Nanobody replacements against acyl-coenzyme A thioesterase THEM4

Target, acyl-coenzyme A thioesterase THEM4 from a Dehalococcoidia bacterium: MARRRLTRDDLAVETCCFVCDPANEDGLHIEFFLDEEAGRVLAEYTPTSAHEGAPGVIHGGVVGAILDDAMAWAVNVLSGSFGLTRRGEIEYSRIVRPGEPYTVTAWISEIGQHRAATVAELHDAEEHLCCATKAEFSLISHEEARLAFERRTAAGGE

Starting nanobody, numbered sequentially along the chain: EVQLVESGGGVVQPGRSLRLSCAASGFTFSDYVMHWVRQAPGKGLEWIGNILPTGYTHYNPSLKSLVTISRDDSTNTLYLQMNSLRAEDTAIYYCARSKNVVLPSQLHGLDSWGKGTLVTVSS

Folding the sequences together gives this model.
Amino acid sequence: MARRRLTRDDLAVETCCFVCDPANEDGLHIEFFLDEEAGRVLAEYTPTSAHEGAPGVIHGGVVGAILDDAMAWAVNVLSGSFGLTRRGEIEYSRIVRPGEPYTVTAWISEIGQHRAATVAELHDAEEHLCCATKAEFSLISHEEARLAFERRTAAGGE
Amino acid sequence: EVQLVESGGGVVQPGRSLRLSCAASGFTFSDYVMHWVRQAPGKGLEWIGNILPTGYTHYNPSLKSLVTISRDDSTNTLYLQMNSLRAEDTAIYYCARSKNVVLPSQLHGLDSWGKGTLVTVSS
């Protein structure tokens, strides 16, 4: 499959994203790709024990963050708009375990002028569905996002 | 009743440009992803590209440098600008709509189609 790696150059605003920004020293450093033919965002995720909630089980919030970021990538690169998560729901069908490889897929299921509905899924190495999410994003233009979210140059100052 | 009516087709010489129009009625045009698709004689359907309600466009990579899609939501009109036309661009050109983001190999998501307009590129 032809796929393109997604990087900071694909973003309208500078970010320190916990999930994907390679410069966030405390982050997960998930690499996302776009399958342009299928219109899907893809990632591979092999959790470590540092990502656990209960022993031997990856924290549901960590999985949720990865799926949310995958859907946000789909919105950003496929709609040409900056998306903010408005609501979402996640169904956990199978336990996610440290040391095992998983695949992430996300896409836009419906798009309007100001909202996008999205789906993301996590599958194990045998292609069993482990987690699925549906979400709604509010859309703003990249210009509006730059005006709203540009980082300030000095902490605490005017 | 949903209607999509293409116009602007005809005979055109190689190397020339042509703009096609698609007049939409019977639905809220600004809420839909709009698409252009073509079918050359004896060939299958070829997706050209789309334009989202946000104004963002996607193009078939093989056609990206040759076409521009635009929309005017105030007149419910979709446009296809084609440049540097070649004999291989001879086809029936259709407009279509969808609610989802449909990219090159996913024509099944197009829920309403126009009847098409013929473009013939010949000297």

Every structure and outcome here came from computational prediction, and none was measured in an assay.

The first candidate was D31F/Y56V. Binder Asp31 in CDR1 had grazed target Ile111, and binder Tyr56 in CDR2 had rested against target Leu78, Ser79 and Gly80. The predicted outcome was a large loss of binding, so the starting sequence remained the working design. The complex could not be modelled reliably. Valine may have covered too little of this helix end, although Phe31 could also have been responsible.

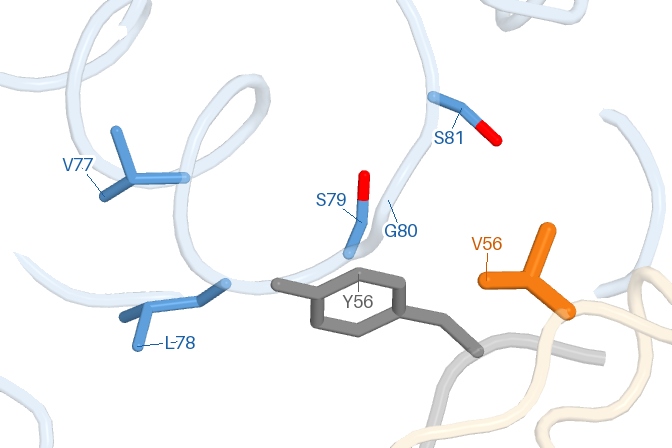
Y56V beside target Leu78, Ser79 and Gly80, with the old side chain in gray, the new one in orange and target residues in blue. Here and below, any dashes link polar atoms that lie close in one sampled model; the discussion ignores those that don't recur across predictions.

S30R/L52W changed Ser30 in CDR1, which had brushed target Gln113, and Leu52 in CDR2, which had lain against target Ser79 and Ile111. This variant showed much poorer predicted binding and was dropped. No dependable binding geometry emerged, but tryptophan may have been too bulky for the space leucine filled.

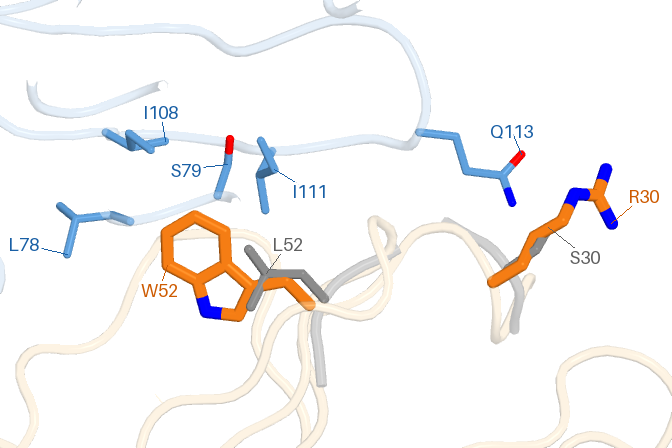
L52W and S30R with target Ser79, Ile111 and Gln113.

L52F/L103S replaced the same leucine along with Leu103 in CDR3, which had touched target Gly39. Predicted affinity decreased sharply relative to the working design, which was kept. The binder's placement was uncertain. Crowding by the ring at 52 and loss of nonpolar surface at 103 were both plausible causes.

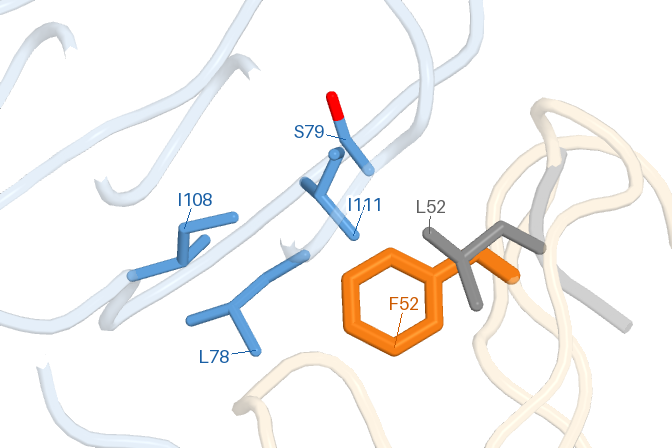
L52F among target Leu78, Ser79, Ile108 and Ile111.

N100F/V101L altered neighbors in CDR3. Asn100 had lightly touched target Ile108, Ser109 and Glu110, while Val101 had sat against target Ile108 and Ile111. On this prediction the pair made binding weaker, and it was not kept. Phe100 lay on target Ser109 and Glu110, and Leu101 met target Leu78 and Ile108 but not Ile111. Binder Leu103 gained contact with target Glu37, while binder Lys99 lost target Glu110. The larger side chains probably shifted the loop along the target strand.

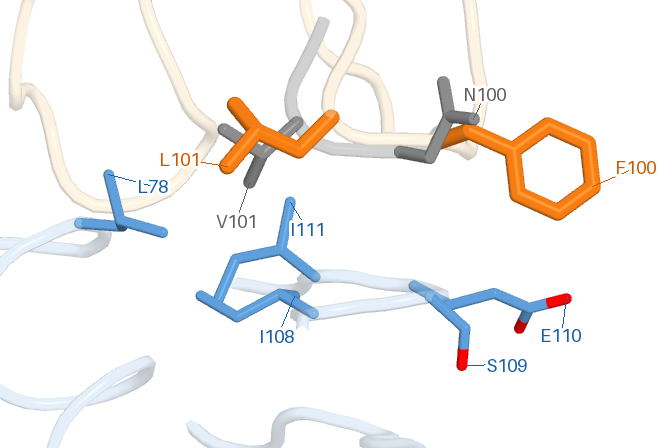
V101L and N100F with target Leu78 and Ile108 through Ile111.

In H58Y/L103G, binder His58 had contacted target Leu78 and hydrogen-bonded to its backbone, and binder Leu103 had covered target Gly39. The replacements weakened predicted affinity and were set aside. With no trustworthy model of the complex, loss of those contacts was only a possible explanation.

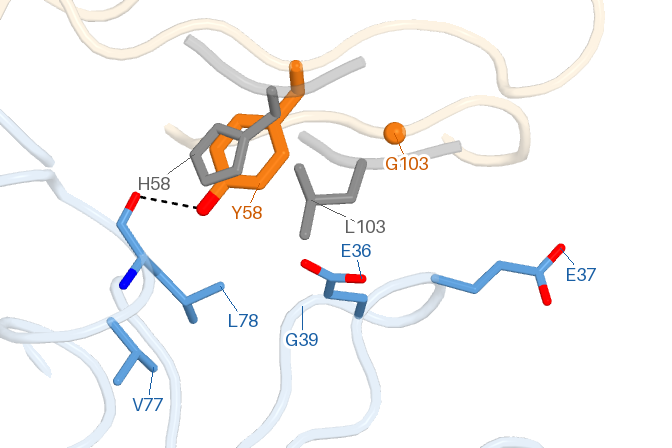
H58Y and L103G with target Glu37, Gly39 and Leu78.

V101L/Q106G changed binder Val101, on target Ile108 and Ile111, and binder Gln106, which had just reached target Ala38. The computed outcome was a loss of binding, leaving the working design unchanged. Leu101 again exchanged target Ile111 for Leu78, and Gly106 made no lasting contact. Seeing the same exchange twice suggested that valine fitted the two isoleucines better.

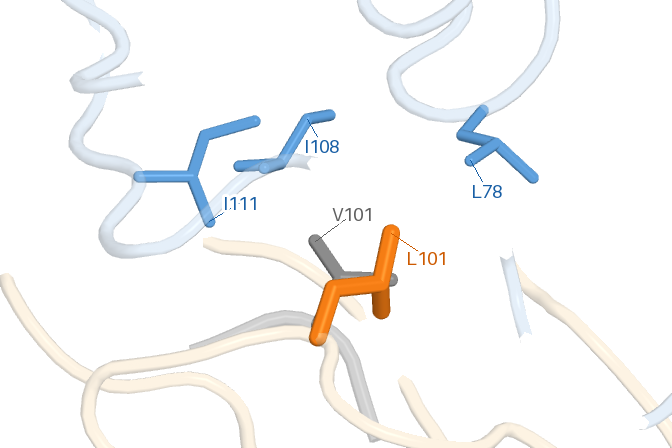
V101L beside target Leu78, Ile108 and Ile111.

P104R/G109Q fell in CDR3, where Pro104 had leaned on target Glu37 and Gly109 had made no consistent contact. The variant showed much better predicted binding and became the working design. Arg104 kept the contact with target Glu37 and added a salt bridge and a backbone-to-backbone hydrogen bond to it, while binder Gln109 only grazed target Arg40. New backbone bonds also joined binder Val101 to target Ile108 and binder Ser105 to target Glu37, and binder Thr54 reached target Gln113. Arginine offers a positive charge and the backbone NH that proline lacks, which plausibly suited this acidic loop, though neither replacement was tested alone.

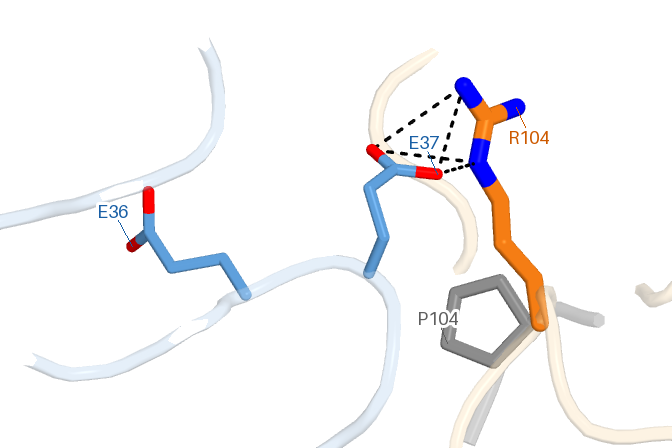
P104R beside target Glu36 and Glu37.

Y56N/N100G replaced binder Tyr56, on target Leu78, Ser79 and Gly80, and binder Asn100, which by then rested on target Ser109. Predicted affinity increased over the working design, and both replacements were carried forward. Asn56 hydrogen-bonded to the backbone of target Leu78 while still touching Ser79 and Gly80. Gly100 formed a backbone bond with target Ser109, and binder Val101 added contact with target Leu78. The short amide apparently suited the helix end, and glycine may have let CDR3 lie closer to the strand.

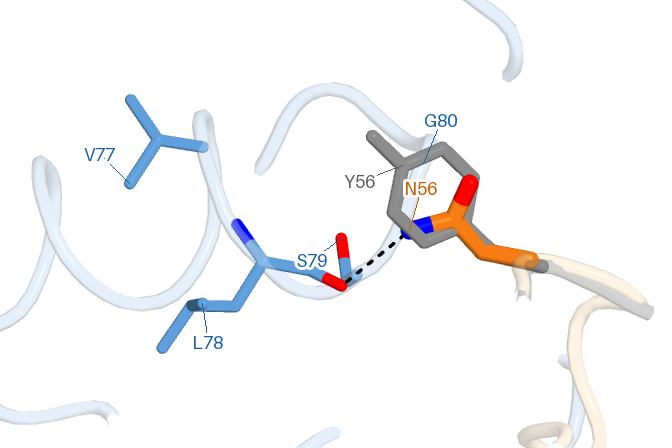
Y56N with target Val77, Leu78, Ser79 and Gly80.

N56Y/H58F changed binder Asn56 and His58, both of which had hydrogen-bonded to the backbone of target Leu78. Binding was predicted to be weaker, and the working design stood. Tyr56 touched target Ser79 and Gly80, and Phe58 touched target Leu78, but neither hydrogen bond survived. Aromatic contact seemed a poor substitute for polar bonds at the end of a helix, where backbone carbonyls often lack partners.

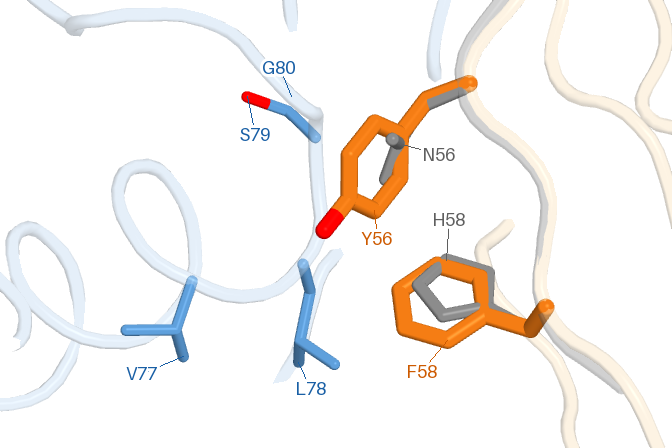
N56Y and H58F beside target Val77 through Gly80.

In P53L/Q106M, binder Pro53 had spanned target Ile111, Gly112 and Gln113, and binder Gln106 had settled against target Ala38. The pair greatly weakened predicted affinity and was dropped. Leu53 retained target Ile111 and Gly112, but both it and binder Thr54 lost target Gln113. Met106 still touched target Ala38. Proline may have held CDR2 in shape, although these modest contact changes did not fully explain so large a drop.

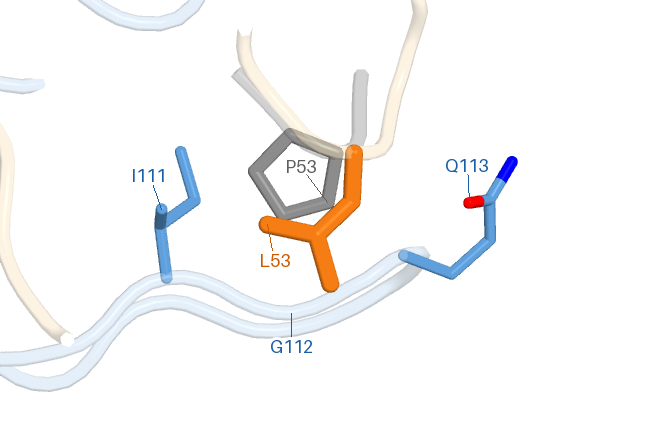
P53L with target Ile111, Gly112 and Gln113.

G100K/L103I replaced binder Gly100, backbone-bonded to target Ser109, and binder Leu103, which had covered target Ala38 and Gly39. The modelled outcome was a large loss of binding, and neither replacement was kept. Lys100 lost the bond and only brushed target Ser109, while Ile103 skimmed target Glu36, Glu37 and Gly39. Binder Thr54 shifted its packing from target Gln113 to Ser79, and binder Lys99 and Val101 lost target Glu110 and Leu78, respectively. A long side chain at 100 and branching near the backbone at 103 may have unseated CDR3.

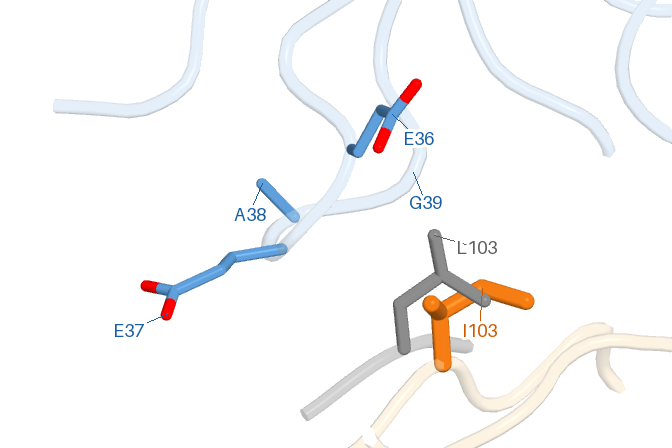
L103I beside target Glu36 through Gly39.

D31R/G100Y changed binder Asp31, marginally in contact with target Ile111, and binder Gly100, bonded to target Ser109. This variant showed poorer predicted binding and was set aside. Arg31 remained marginal, and Tyr100 lay on target Trp107 and Ser109 without the backbone bond. Binder Lys99 lost its bond to target Ile111, and binder Pro53 left target Gln113. Binder Thr54 gained contact with target Ile111 and binder Leu103 a backbone bond with target Ala38, but these apparently did not repay the disrupted strand pairing.

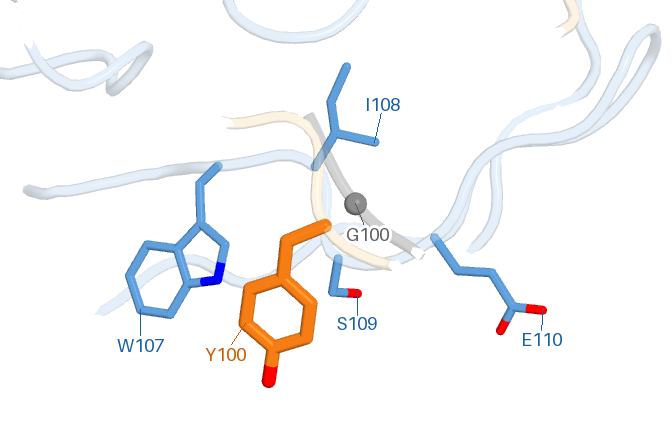
G100Y with target Trp107, Ile108, Ser109 and Glu110.

In V101Y/S105H, binder Val101 had nestled among target Leu78, Ile108 and Ile111 with a backbone bond to Ile108, and binder Ser105 had bonded to the backbone of target Glu37 and Ala38. Computed affinity decreased steeply against the working design, which was retained. Tyr101 reached target Gly39, Leu78 and Ile108 but lost Ile111 and the bond. His105 touched and hydrogen-bonded to target Glu37, without serine's backbone bonds. Binder Gly100 lost its bond to target Ser109, and binder Leu103 left target Gly39. The rings were probably too large for such close backbone pairing.

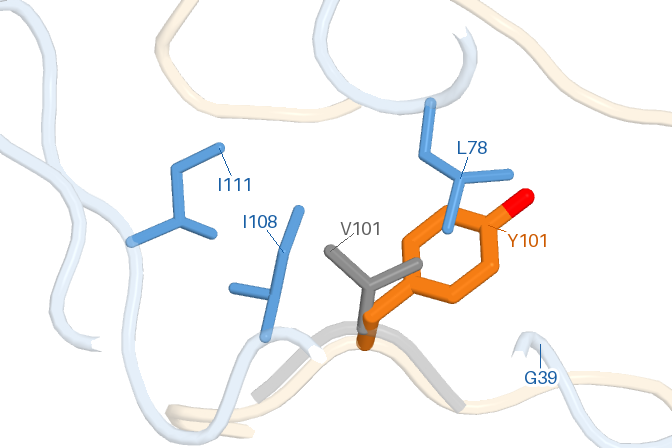
V101Y among target Gly39, Leu78, Ile108 and Ile111.

L52N/K99V replaced binder Leu52, on target Ser79 and Ile111, and binder Lys99, which had lain along target Glu110 with a backbone bond to target Ile111. On this prediction binding became much weaker, and the candidate was dropped. Asn52 bonded to the backbone of target Leu78 but gave up leucine's contacts, while Val99 kept its backbone bond and lost target Glu110. Target Leu78 also lost its bond with binder His58 and its contact with binder Val101. Reduced side-chain packing in both loops was a likely cause.

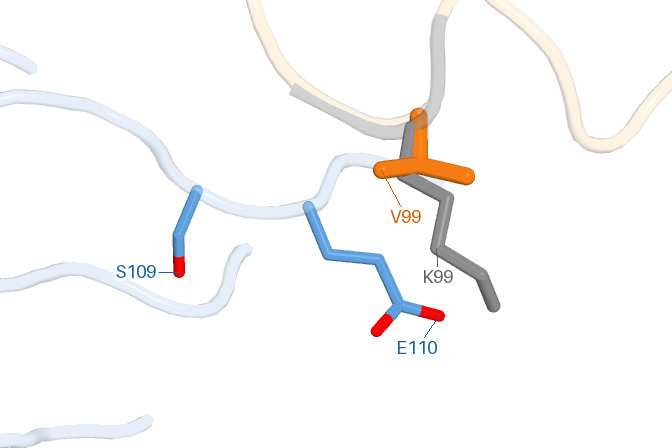
K99V beside target Ser109 and Glu110.

L103G/S105E changed binder Leu103, on target Ala38 and Gly39, and binder Ser105, bonded to target Glu37 and Ala38. The replacements strongly weakened predicted affinity and were not kept. Gly103 scarcely reached target Glu37 and Ala38, and Glu105 lost serine's bonds and sat near target Asp35. Among other shifts, binder Val101 left target Ile111, while binder His58 and Pro61 met target Glu36 and Glu37, respectively. Repulsion between the acids and the missing leucine may together have displaced the binder.

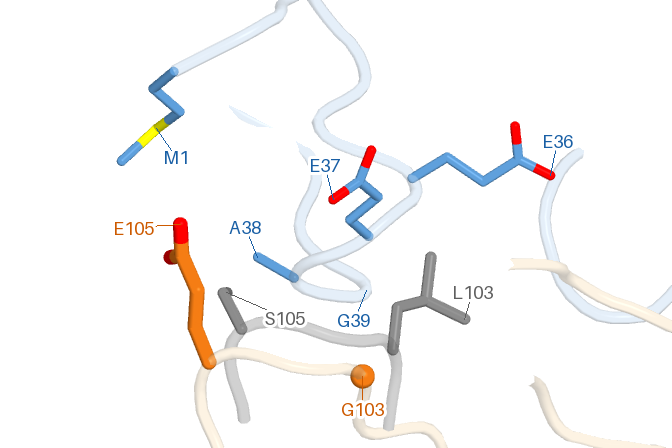
S105E and L103G with target Glu36 through Gly39.

N56R/G100N replaced binder Asn56 and Gly100, which had bonded to the backbone of target Leu78 and Ser109, respectively. The predicted outcome was a loss of binding, and the working design stayed. Arg56 still touched target Ser79 and Gly80 but bonded to the backbone of target Val77 instead. Asn100 touched target Ser109 without the backbone bond. A new salt bridge between binder Lys99 and target Glu110 seemingly did not compensate.

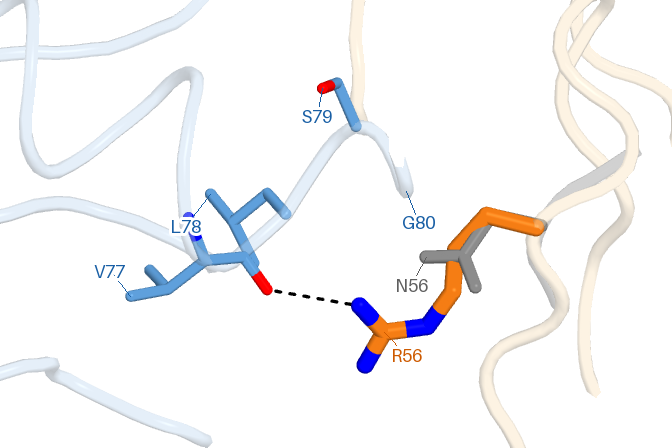
N56R beside target Val77, Leu78, Ser79 and Gly80.

The best design overall carried Y56N/N100G/P104R/G109Q and had a confidently modelled interface, with predicted binding far better than at the start: EVQLVESGGGVVQPGRSLRLSCAASGFTFSDYVMHWVRQAPGKGLEWIGNILPTGNTHYNPSLKSLVTISRDDSTNTLYLQMNSLRAEDTAIYYCARSKGVVLRSQLHQLDSWGKGTLVTVSS

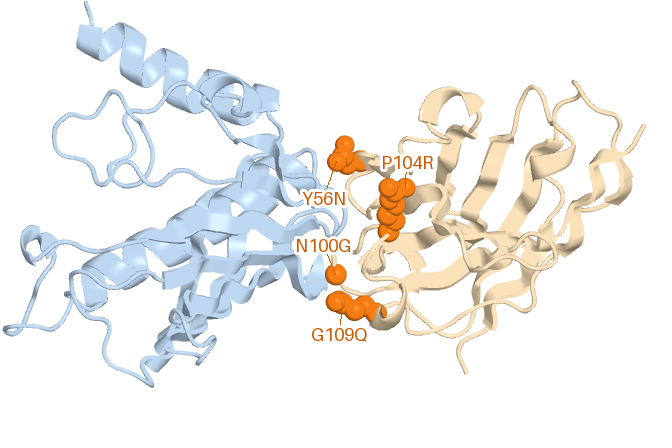
The whole final complex, with the target in pale blue, the binder in pale orange and the side chains that differ from the start as orange spheres.

The predictions favored a binder that hydrogen-bonded closely to the target's backbone, although replacements always came in pairs, so each positional preference remained an inference. Along the target strand from Ile108 to Ile111, they favored binder Lys99 beside target Glu110, glycine at 100 for backbone pairing, and a compact valine at 101 among target Leu78, Ile108 and Ile111. At the target's acidic loop around Glu37, the preferred binder residues were nonpolar Leu103, positively charged Arg104 with its backbone NH, and small, polar Ser105. In CDR2, Leu52 and Pro53 supplied nonpolar contact around target Ile111, while Thr54, Asn56 and His58 supplied hydrogen bonds to the target helix end at Leu78 and Ser79.

The predictions disfavored candidates with an aromatic residue or asparagine at binder position 52, leucine at 53, or residues at 56 and 58 that gave up the bonds to target Leu78. They also went against every side chain tried in place of Gly100, larger residues at 101, replacement of Lys99 or Leu103, and a ring or a negative charge at 105.